Minibinder design against CutA

The starting design is a 65-residue minibinder that lays two helices against the divalent-cation tolerance protein CutA from a Planctomycetales bacterium. All structures and binding outcomes described here are computational predictions, and none comes from an experiment.

Target sequence: MTEFIELTTTTASEQEARELAQLLVDQRLAACVHISGPIRSIYRWQGELCDAVEFHCSIKSLAAHAAQLMQLIRQAHSYDTPQIIVIPVTDCDPSYAQWWREQVAPDDSR

Starting binder: QFPMSFEYFMAFIRRMAALLEQGYEVEEMYYEDENGRPRRAPRSQVRILARLLRRKLASKRRRAR

The two are predicted to dock like this:
Amino acid sequence: MTEFIELTTTTASEQEARELAQLLVDQRLAACVHISGPIRSIYRWQGELCDAVEFHCSIKSLAAHAAQLMQLIRQAHSYDTPQIIVIPVTDCDPSYAQWWREQVAPDDSR
Amino acid sequence: QFPMSFEYFMAFIRRMAALLEQGYEVEEMYYEDENGRPRRAPRSQVRILARLLRRKLASKRRRAR
């Protein structure tokens, strides 16, 4: 099991992405969240071909937080069936890894 | 920042969602600290959660129709 993960999700608006990102960082469940968009999403849903504008969230966190992240995002996300994908991070720069650990540690670590 | 367990935090969020579903406006919420004393949750975090949960509620009501 790798230490770090990237978890991805998409939202219908930039404001929702920003609100989710702030929630996760504030709770120390994410080291950072990169928001990109607008993106174009093409998919089939309930038999219909859809072409929508969305916003992509790339959430940097710990594998140990994955279940908590998915639970919180499902609770807060406006979609009934949000895209939530967890991708293991097999390696990263040592200095970046140290910063990452510090962001997701308990706030009273001093 | 919320100095509470994740499980307590999820229960707090579910409680806020229930209040919003009942039509209350949520501006302040309280939680119990590690000593059992009531503490006011940070207003900025309450606002963010409320916006997320209201957006979710509006989406559900549209689909229920």

On the binder's first helix, Phe6, Phe9, Met10 and Ile13 cover a patch around the target's Leu72 that includes Gln27, Leu29, Gln68, Gln71 and Gln75. On its second helix, Ile48, Leu49 and Leu52 lie along the target helix bearing Glu19, Leu20, Gln22 and Leu23. Polar contacts flank this core: the binder's Gln45 hydrogen-bonds to Gln27, its Arg51 and Arg55 form salt bridges with Glu19, and its Lys56 and Ser59 hydrogen-bond to the target backbone between Arg74 and Ser78.

Each mutant is made from, and compared with, the best design so far, called the reference. At first this is the starting design. Changes always refer to binder residues.

1. A colleague expects the F9L+S59A mutant to bind more poorly than the reference. Do the calculations agree? Prediction: No, binding is comparable. In the binder's first helix, Phe9 rests against the target's Gln27 and Leu72, while the smaller Leu9 keeps only Gln27. In the second helix, Ala59 lacks the hydroxyl of serine, and the hydrogen bond to the target's Ser78 backbone disappears. New packing of binder Gln45 on Asp26 and binder Lys56 on His77 may offset these losses. The reference stays.

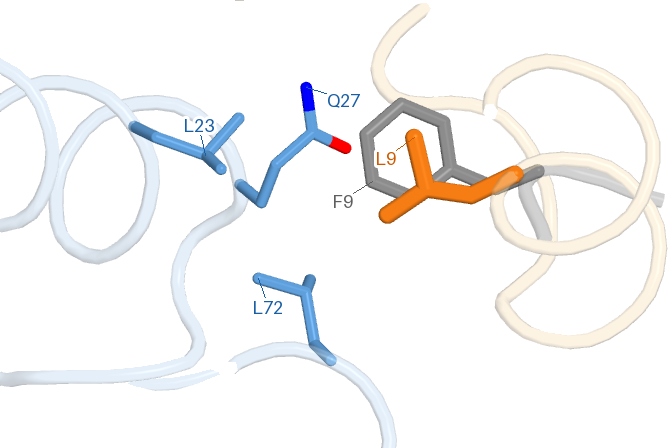
F9L beside the target's Leu23, Gln27 and Leu72, with the old side chain in gray, the new one in orange and target residues in blue. Each close-up shows one of several predicted models, with close polar atoms joined by dashes; only those that persist from model to model count as bonds in the text.

2. Is the S44E+R51S+S59A mutant predicted to bind the target worse? Prediction: No, better. All three changes lie in the second helix. Binder position 51 trades a salt bridge with the target's Glu19 for a hydrogen bond from serine. Glu44 only grazes the target's Gln22, and Ala59 packs against Ser78 instead of bonding to its backbone. That backbone now bonds to the binder's Arg63, and binder Lys56 gains contact with His77. Since binder Arg55 already pairs with Glu19, a second long, flexible cation may be unnecessary, though no single change can be credited. This mutant becomes the reference.

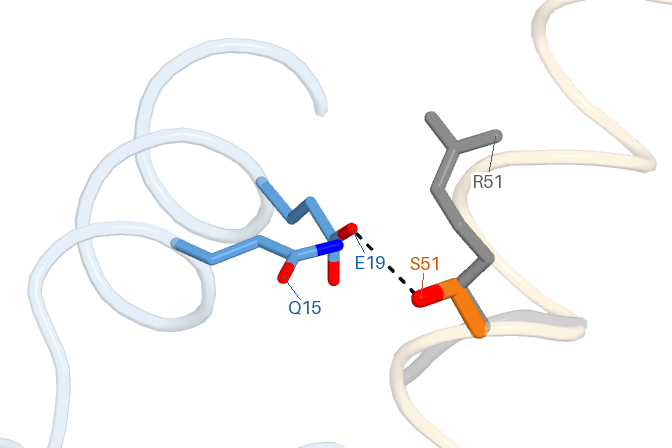
R51S with the target's Gln15 and Glu19.

3. How does P3I+A17K+R40K look for predicted binding? Prediction: Poor; binding deteriorates. Ile3, in the binder's opening loop, reaches Ser109 in the target's tail, and Lys17 in the first helix turns a faint contact with Gln75 into a hydrogen bond. Strand position 40 has no lasting target contact with either side chain. Binder Leu52 gains Leu23, but binder Ile13 loses Gln75, Leu49 loses Leu23 and Arg63 loses its bond to the Ser78 backbone. The new contacts seem not to repay the disturbance of established ones, and the changes are dropped.

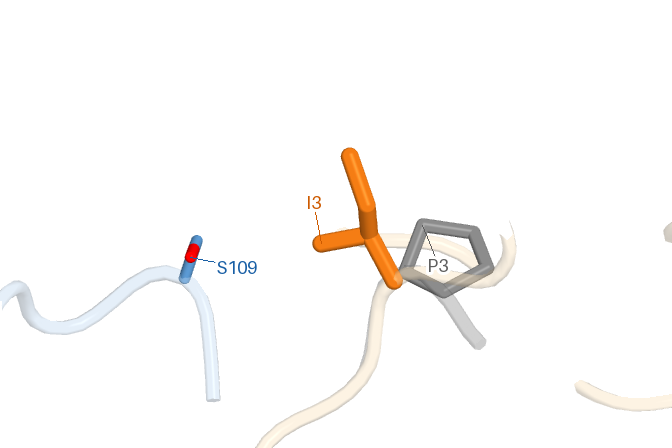
P3I with the target's Ser109.

4. A colleague expects R14M+E44Q+L52F to weaken binding. Is that the computed outcome? Prediction: Yes, and by a large margin. The mutant cannot be placed reliably on the target, so its contacts are unknown. In the reference, binder Arg14 and Glu44 merely brush Gln75 and Gln22, whereas Leu52 nestles among the target's Glu19, Leu20 and Ala76. A bulky, rigid ring in that spot is the likeliest problem, but it is not tested alone. The reference stands.

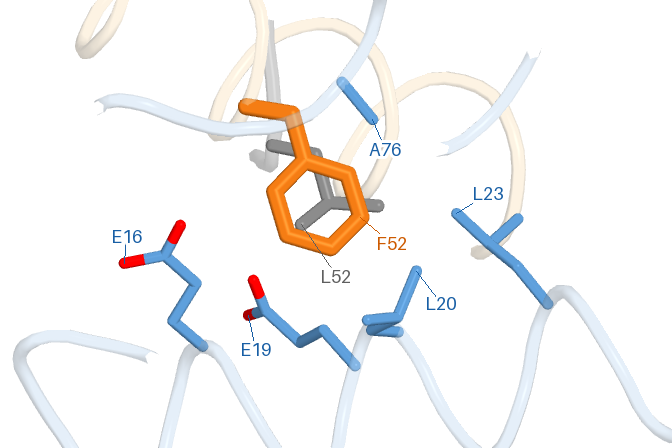
L52F with the target's Glu16, Glu19, Leu20, Leu23 and Ala76.

5. Is the S51R+A59S mutant expected to bind worse? Prediction: Yes, worse. These reversions restore the salt bridge from binder Arg51 to the target's Glu19 and the hydrogen bond from binder Ser59 to the Ser78 backbone. Meanwhile, the binder's Arg63 loses both its own bond to that backbone and its packing on Asp80, so Ser59 may compete with it for the target loop. Glu44 is still present, which suggests that it does not account for the earlier gain by itself. Ser51 and Ala59 are retained.

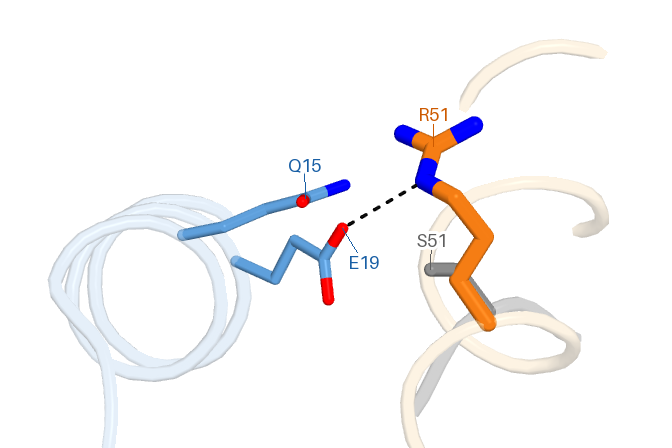
S51R with the target's Gln15 and Glu19.

6. What is the outlook for binding with M4P+F9L? Prediction: Promising; binding improves. Binder Leu9 keeps the target's Gln27 and Leu72 but gives up the contact that Phe9 makes with Leu23 in the reference, and binder Lys56 stops packing on His77. Loop position 4 makes no lasting target contact as methionine or proline. The contacts therefore do not explain the gain. Proline may stiffen the approach to the first helix, and leucine may fit better in this background than in mutant 1. Both changes enter the reference.

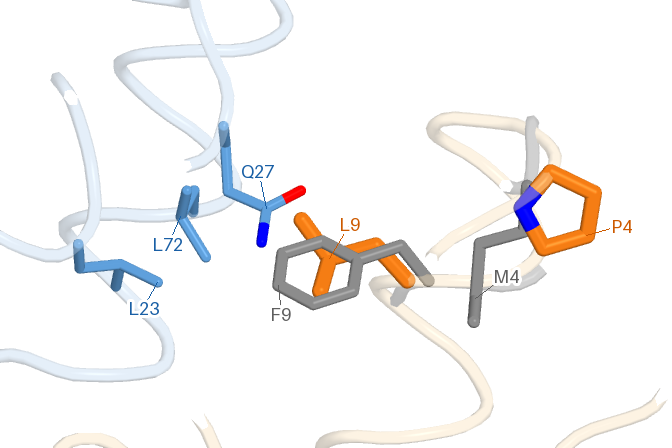
F9L and M4P, with the target's Leu23, Gln27 and Leu72.

7. Is a colleague right to expect poorer binding from S5N+E7D? Prediction: No, binding is much the same. Asn5, in the binder's opening loop, just brushes the target's Arg110, where serine has no steady partner. Position 7 in the first helix keeps its negative charge and stays out of the interface. Mild polar swaps at such positions plausibly matter little, and the reference is unchanged.

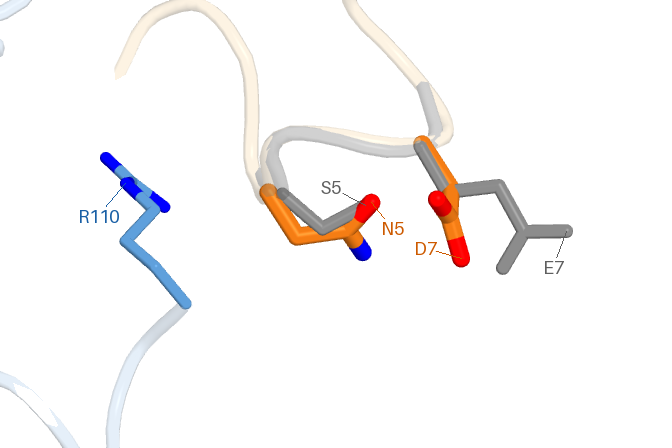
S5N and E7D, with the target's Arg110.

8. Does the model have Q1G+S51R binding the target worse? Prediction: Yes, worse. The binder's first residue has no persistent target contact in either form. Arg51 leans on the target's Glu19, this time without a salt bridge, and the serine hydrogen bond is gone. Arginine here has now accompanied a decline with two different partner changes, which points toward a preference for the short serine. Neither change is kept.

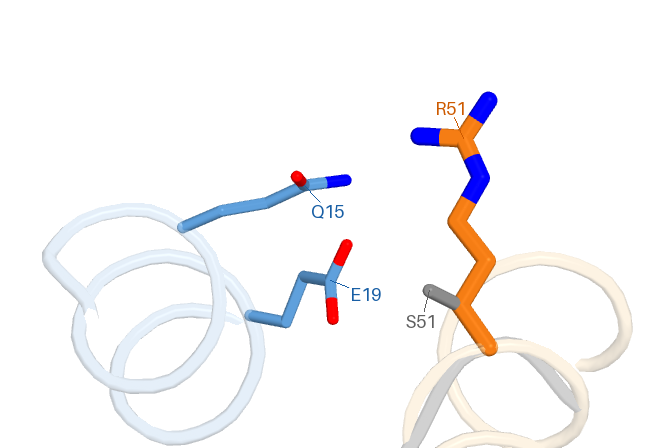
S51R alongside the target's Gln15 and Glu19.

9. How does P4Y+M10T fare in predicted binding? Prediction: Poorly; binding weakens. Binder Met10 stretches across the target's Gln71, Leu72 and Gln75, whereas the short, polar Thr10 reaches only Gln75, with which it adds a hydrogen bond involving the backbone. Tyr4 finds no steady partner and removes the proline's constraint on the loop. Binder Lys56 regains His77, while Gln45 loses Asp26. Reduced hydrophobic cover over Leu72 is a reasonable explanation, although the loop change may contribute. The reference stays.

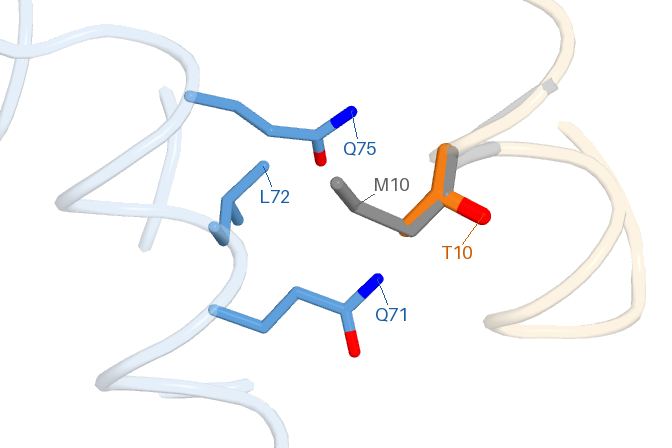
M10T with the target's Gln71, Leu72 and Gln75.

10. A colleague suspects that F2R+P3I+S5N binds more poorly than the reference. Does the model concur? Prediction: Yes, it binds more poorly. In the binder's opening loop, Phe2 hardly meets the target's Gln27, while Arg2 lies against Asp26, Gln27 and Arg28 and forms a salt bridge with Asp107. However, Ile3 largely gives up the packing of Pro3 on Gln27, and binder Gln45 loses Asp26. Asn5 has no lasting contact. An exposed salt bridge may be worth less than a well-seated loop, and the mutant is set aside.

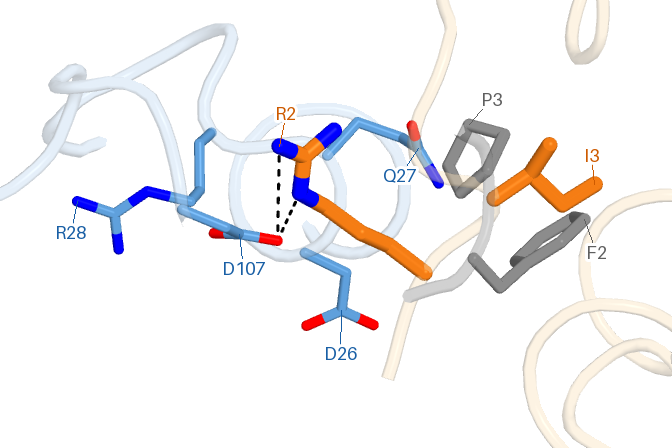
F2R and P3I, with the target's Asp26, Gln27, Arg28 and Asp107.

11. Is F2R+P3I+L53M computed to bind the target worse? Prediction: Yes, worse. Binder Arg2 again pairs with the target's Asp107, but sits near the positively charged Arg28, and Ile3 again only skims Gln27. In the second helix, Leu53 grazes Gln75, while Met53 packs on Ala76. Binder Leu52 loses that same alanine, suggesting that methionine displaces a useful neighbor. Binder Phe6 also loses Leu72, and Gln45 loses Asp26. None of these changes is adopted.

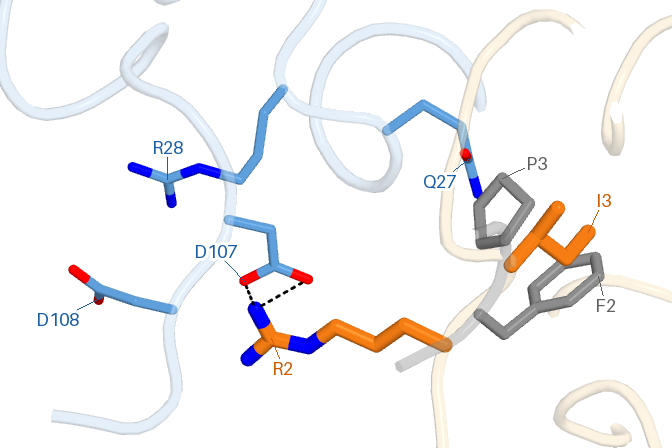
F2R and P3I, with the target's Gln27, Arg28, Asp107 and Asp108.

12. How does L49M+R63K look for computed binding? Prediction: Unremarkable, with binding essentially unchanged. Both changes preserve the character of a second-helix residue. Binder Met49 covers the target's Leu23 as leucine does, and Lys63 forms a salt bridge with Asp80, against which arginine packs. These positions appear to tolerate similar side chains, but with no clear gain the reference keeps Leu49 and Arg63.

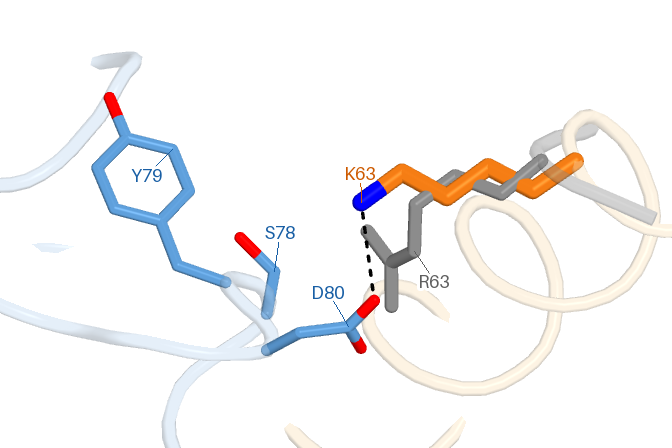
R63K with the target's Ser78, Tyr79 and Asp80.

13. Would a colleague be right to forecast weaker binding for F2R+M16A+Q45M? Prediction: Yes, it is weaker. Binder Gln45 packs on the target's Asp26 and hydrogen-bonds to Gln27, whereas Met45 lacks an amide and only brushes Leu23 and Gln27. Arg2 touches Asp107 but approaches the like-charged Arg110. First-helix position 16 has no steady target contact, though shrinking it could loosen the binder's own packing. Binder Ile13 loses Gln75, and the gains, a hydrogen bond from Glu44 to Gln22 and packing of Lys56 on His77, apparently fall short. The reference stands.

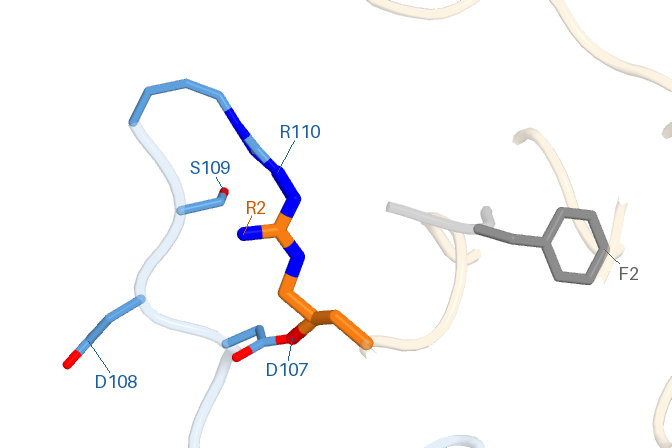
F2R with the target's Asp107, Asp108, Ser109 and Arg110, the old binder being overlaid on the new pose.

14. Is the M10L+L53V mutant predicted to bind worse? Prediction: Yes, worse. Binder Leu10 still packs on the target's Gln71 and Leu72, but its packing on Gln75 gives way to a hydrogen bond involving the backbone. Val53 loses the faint touch of Leu53 on Gln75. As in mutant 9, the unbranched methionine may span this patch better than its replacement. Valine is also less suited to a helix than leucine, so the cause is uncertain. Both changes are dropped.

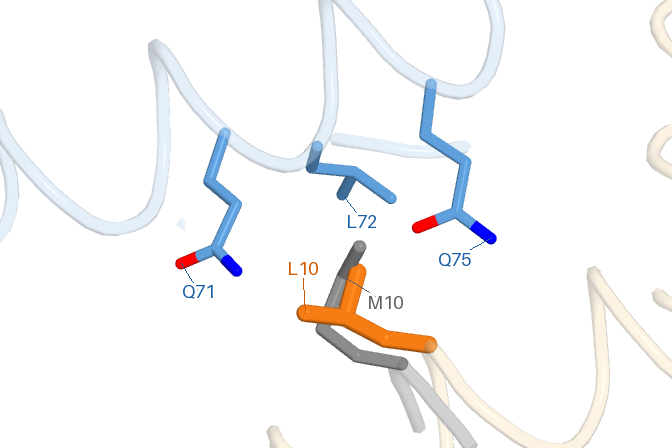
M10L with the target's Gln71, Leu72 and Gln75.

15. What are the prospects for binding with F2R+M16A+L53M? Prediction: Very poor; binding falls sharply. Binder Arg2 now lies against the target's Asp108 and bonds to its backbone, Met53 again packs on Ala76, and Ala16 has no steady partner. Binder Ile13 loses Gln75, and Gln45, although unaltered, loses both Asp26 and Gln27. Reaching the target's tail may come at the expense of the main site, but the three changes cannot be separated. The reference is retained.

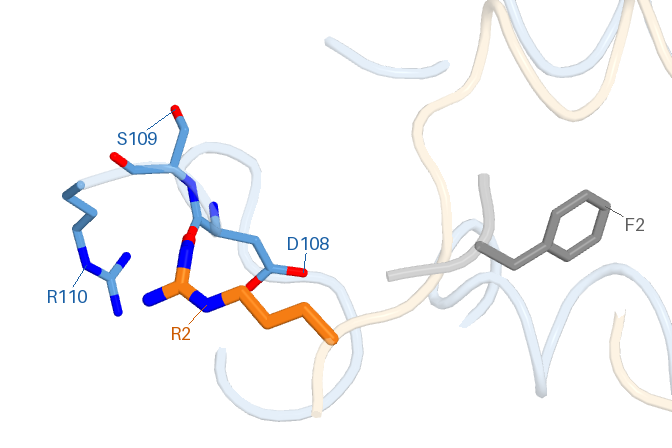
F2R with the target's Asp108, Ser109 and Arg110, shown with the old binder superimposed on the new pose.

16. A colleague thinks the model will give F6E+E44L poorer binding. Is that so? Prediction: Yes, far poorer. Binder Phe6 sits among the target's Leu29, Gln68, Gln71 and Leu72, and Glu6 keeps only Gln68. Leu44 makes just glancing contact with Gln22 and Asp26, and binder Arg63 loses Asp80. The likeliest cause is the exchange of an aromatic ring for a charged group, which prefers water to the two leucines. The reference stays.

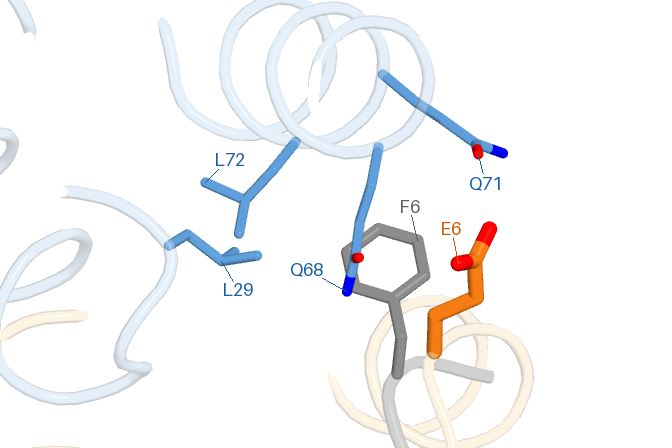
F6E with the target's Leu29, Gln68, Gln71 and Leu72.

17. Is F2H+E34R+S51H expected to bind the target worse? Prediction: Yes, much worse. From the binder's loops, His2 packs on the target's Asp107 and Arg34 forms a salt bridge with Asp108. His51 keeps a hydrogen bond to Glu19 and adds packing there, yet binder Gln45 loses Asp26 and Gln27. As in mutant 15, contacts with the tail coincide with losses at the main site, and extra bulk at position 51 may also hurt. The changes are not kept.

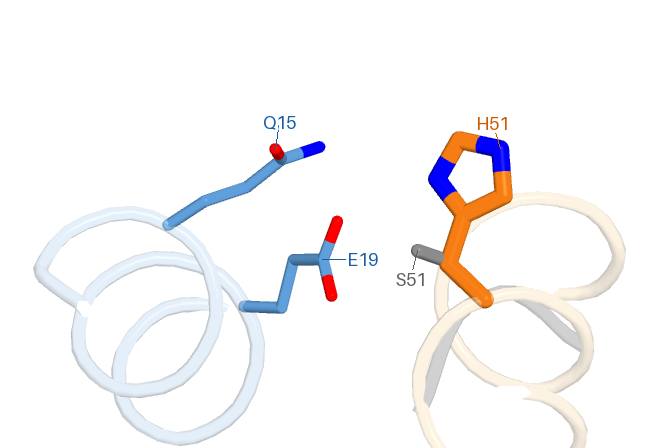
S51H with the target's Gln15 and Glu19.

The best design overall is mutant 6, which carries M4P+F9L+S44E+R51S+S59A relative to the start. It is predicted to bind far better than the starting design, and its interface is modelled with confidence.

Final binder: QFPPSFEYLMAFIRRMAALLEQGYEVEEMYYEDENGRPRRAPREQVRILASLLRRKLAAKRRRAR

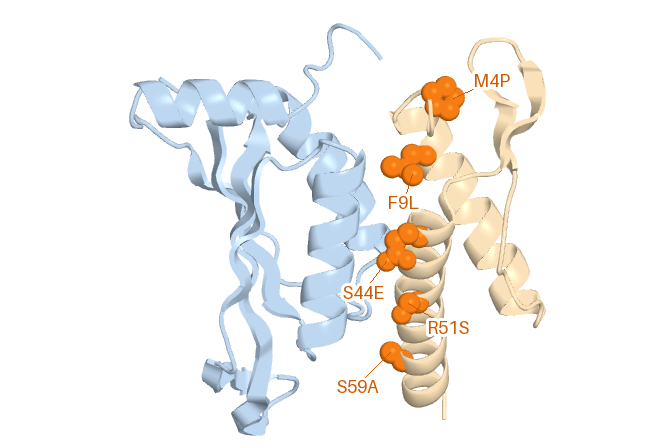
The whole final complex, with the target in pale blue, the binder in pale orange and side chains that differ from the start as orange spheres.

The predictions favor a binder that covers this target's leucines with well-fitted hydrophobic side chains. On the binder's first helix, that means aromatic Phe6, Leu9 and flexible Met10 around the target's Leu72, with Ile13 against Gln75. On the second, it means Ile48 beside Glu19 and Gln22, leucine or methionine at 49 over Leu23, and Leu52 between Leu20 and Ala76.

Around that core, they favor the amide of binder Gln45 at the target's Gln27, a small Ser51 and a charged Arg55 at Glu19, Lys56 at the backbone of Arg74 and His77, alanine at 59, and arginine or lysine at 63 near Asp80. Prolines at binder positions 3 and 4 are also worth keeping.

They argue against charge at binder position 6, shorter branched residues at 10, larger residues at 51 and 52, and reaching for the target's Asp107 and Asp108 at the cost of established contacts. Because every mutant combines changes, these single-position preferences remain inferences.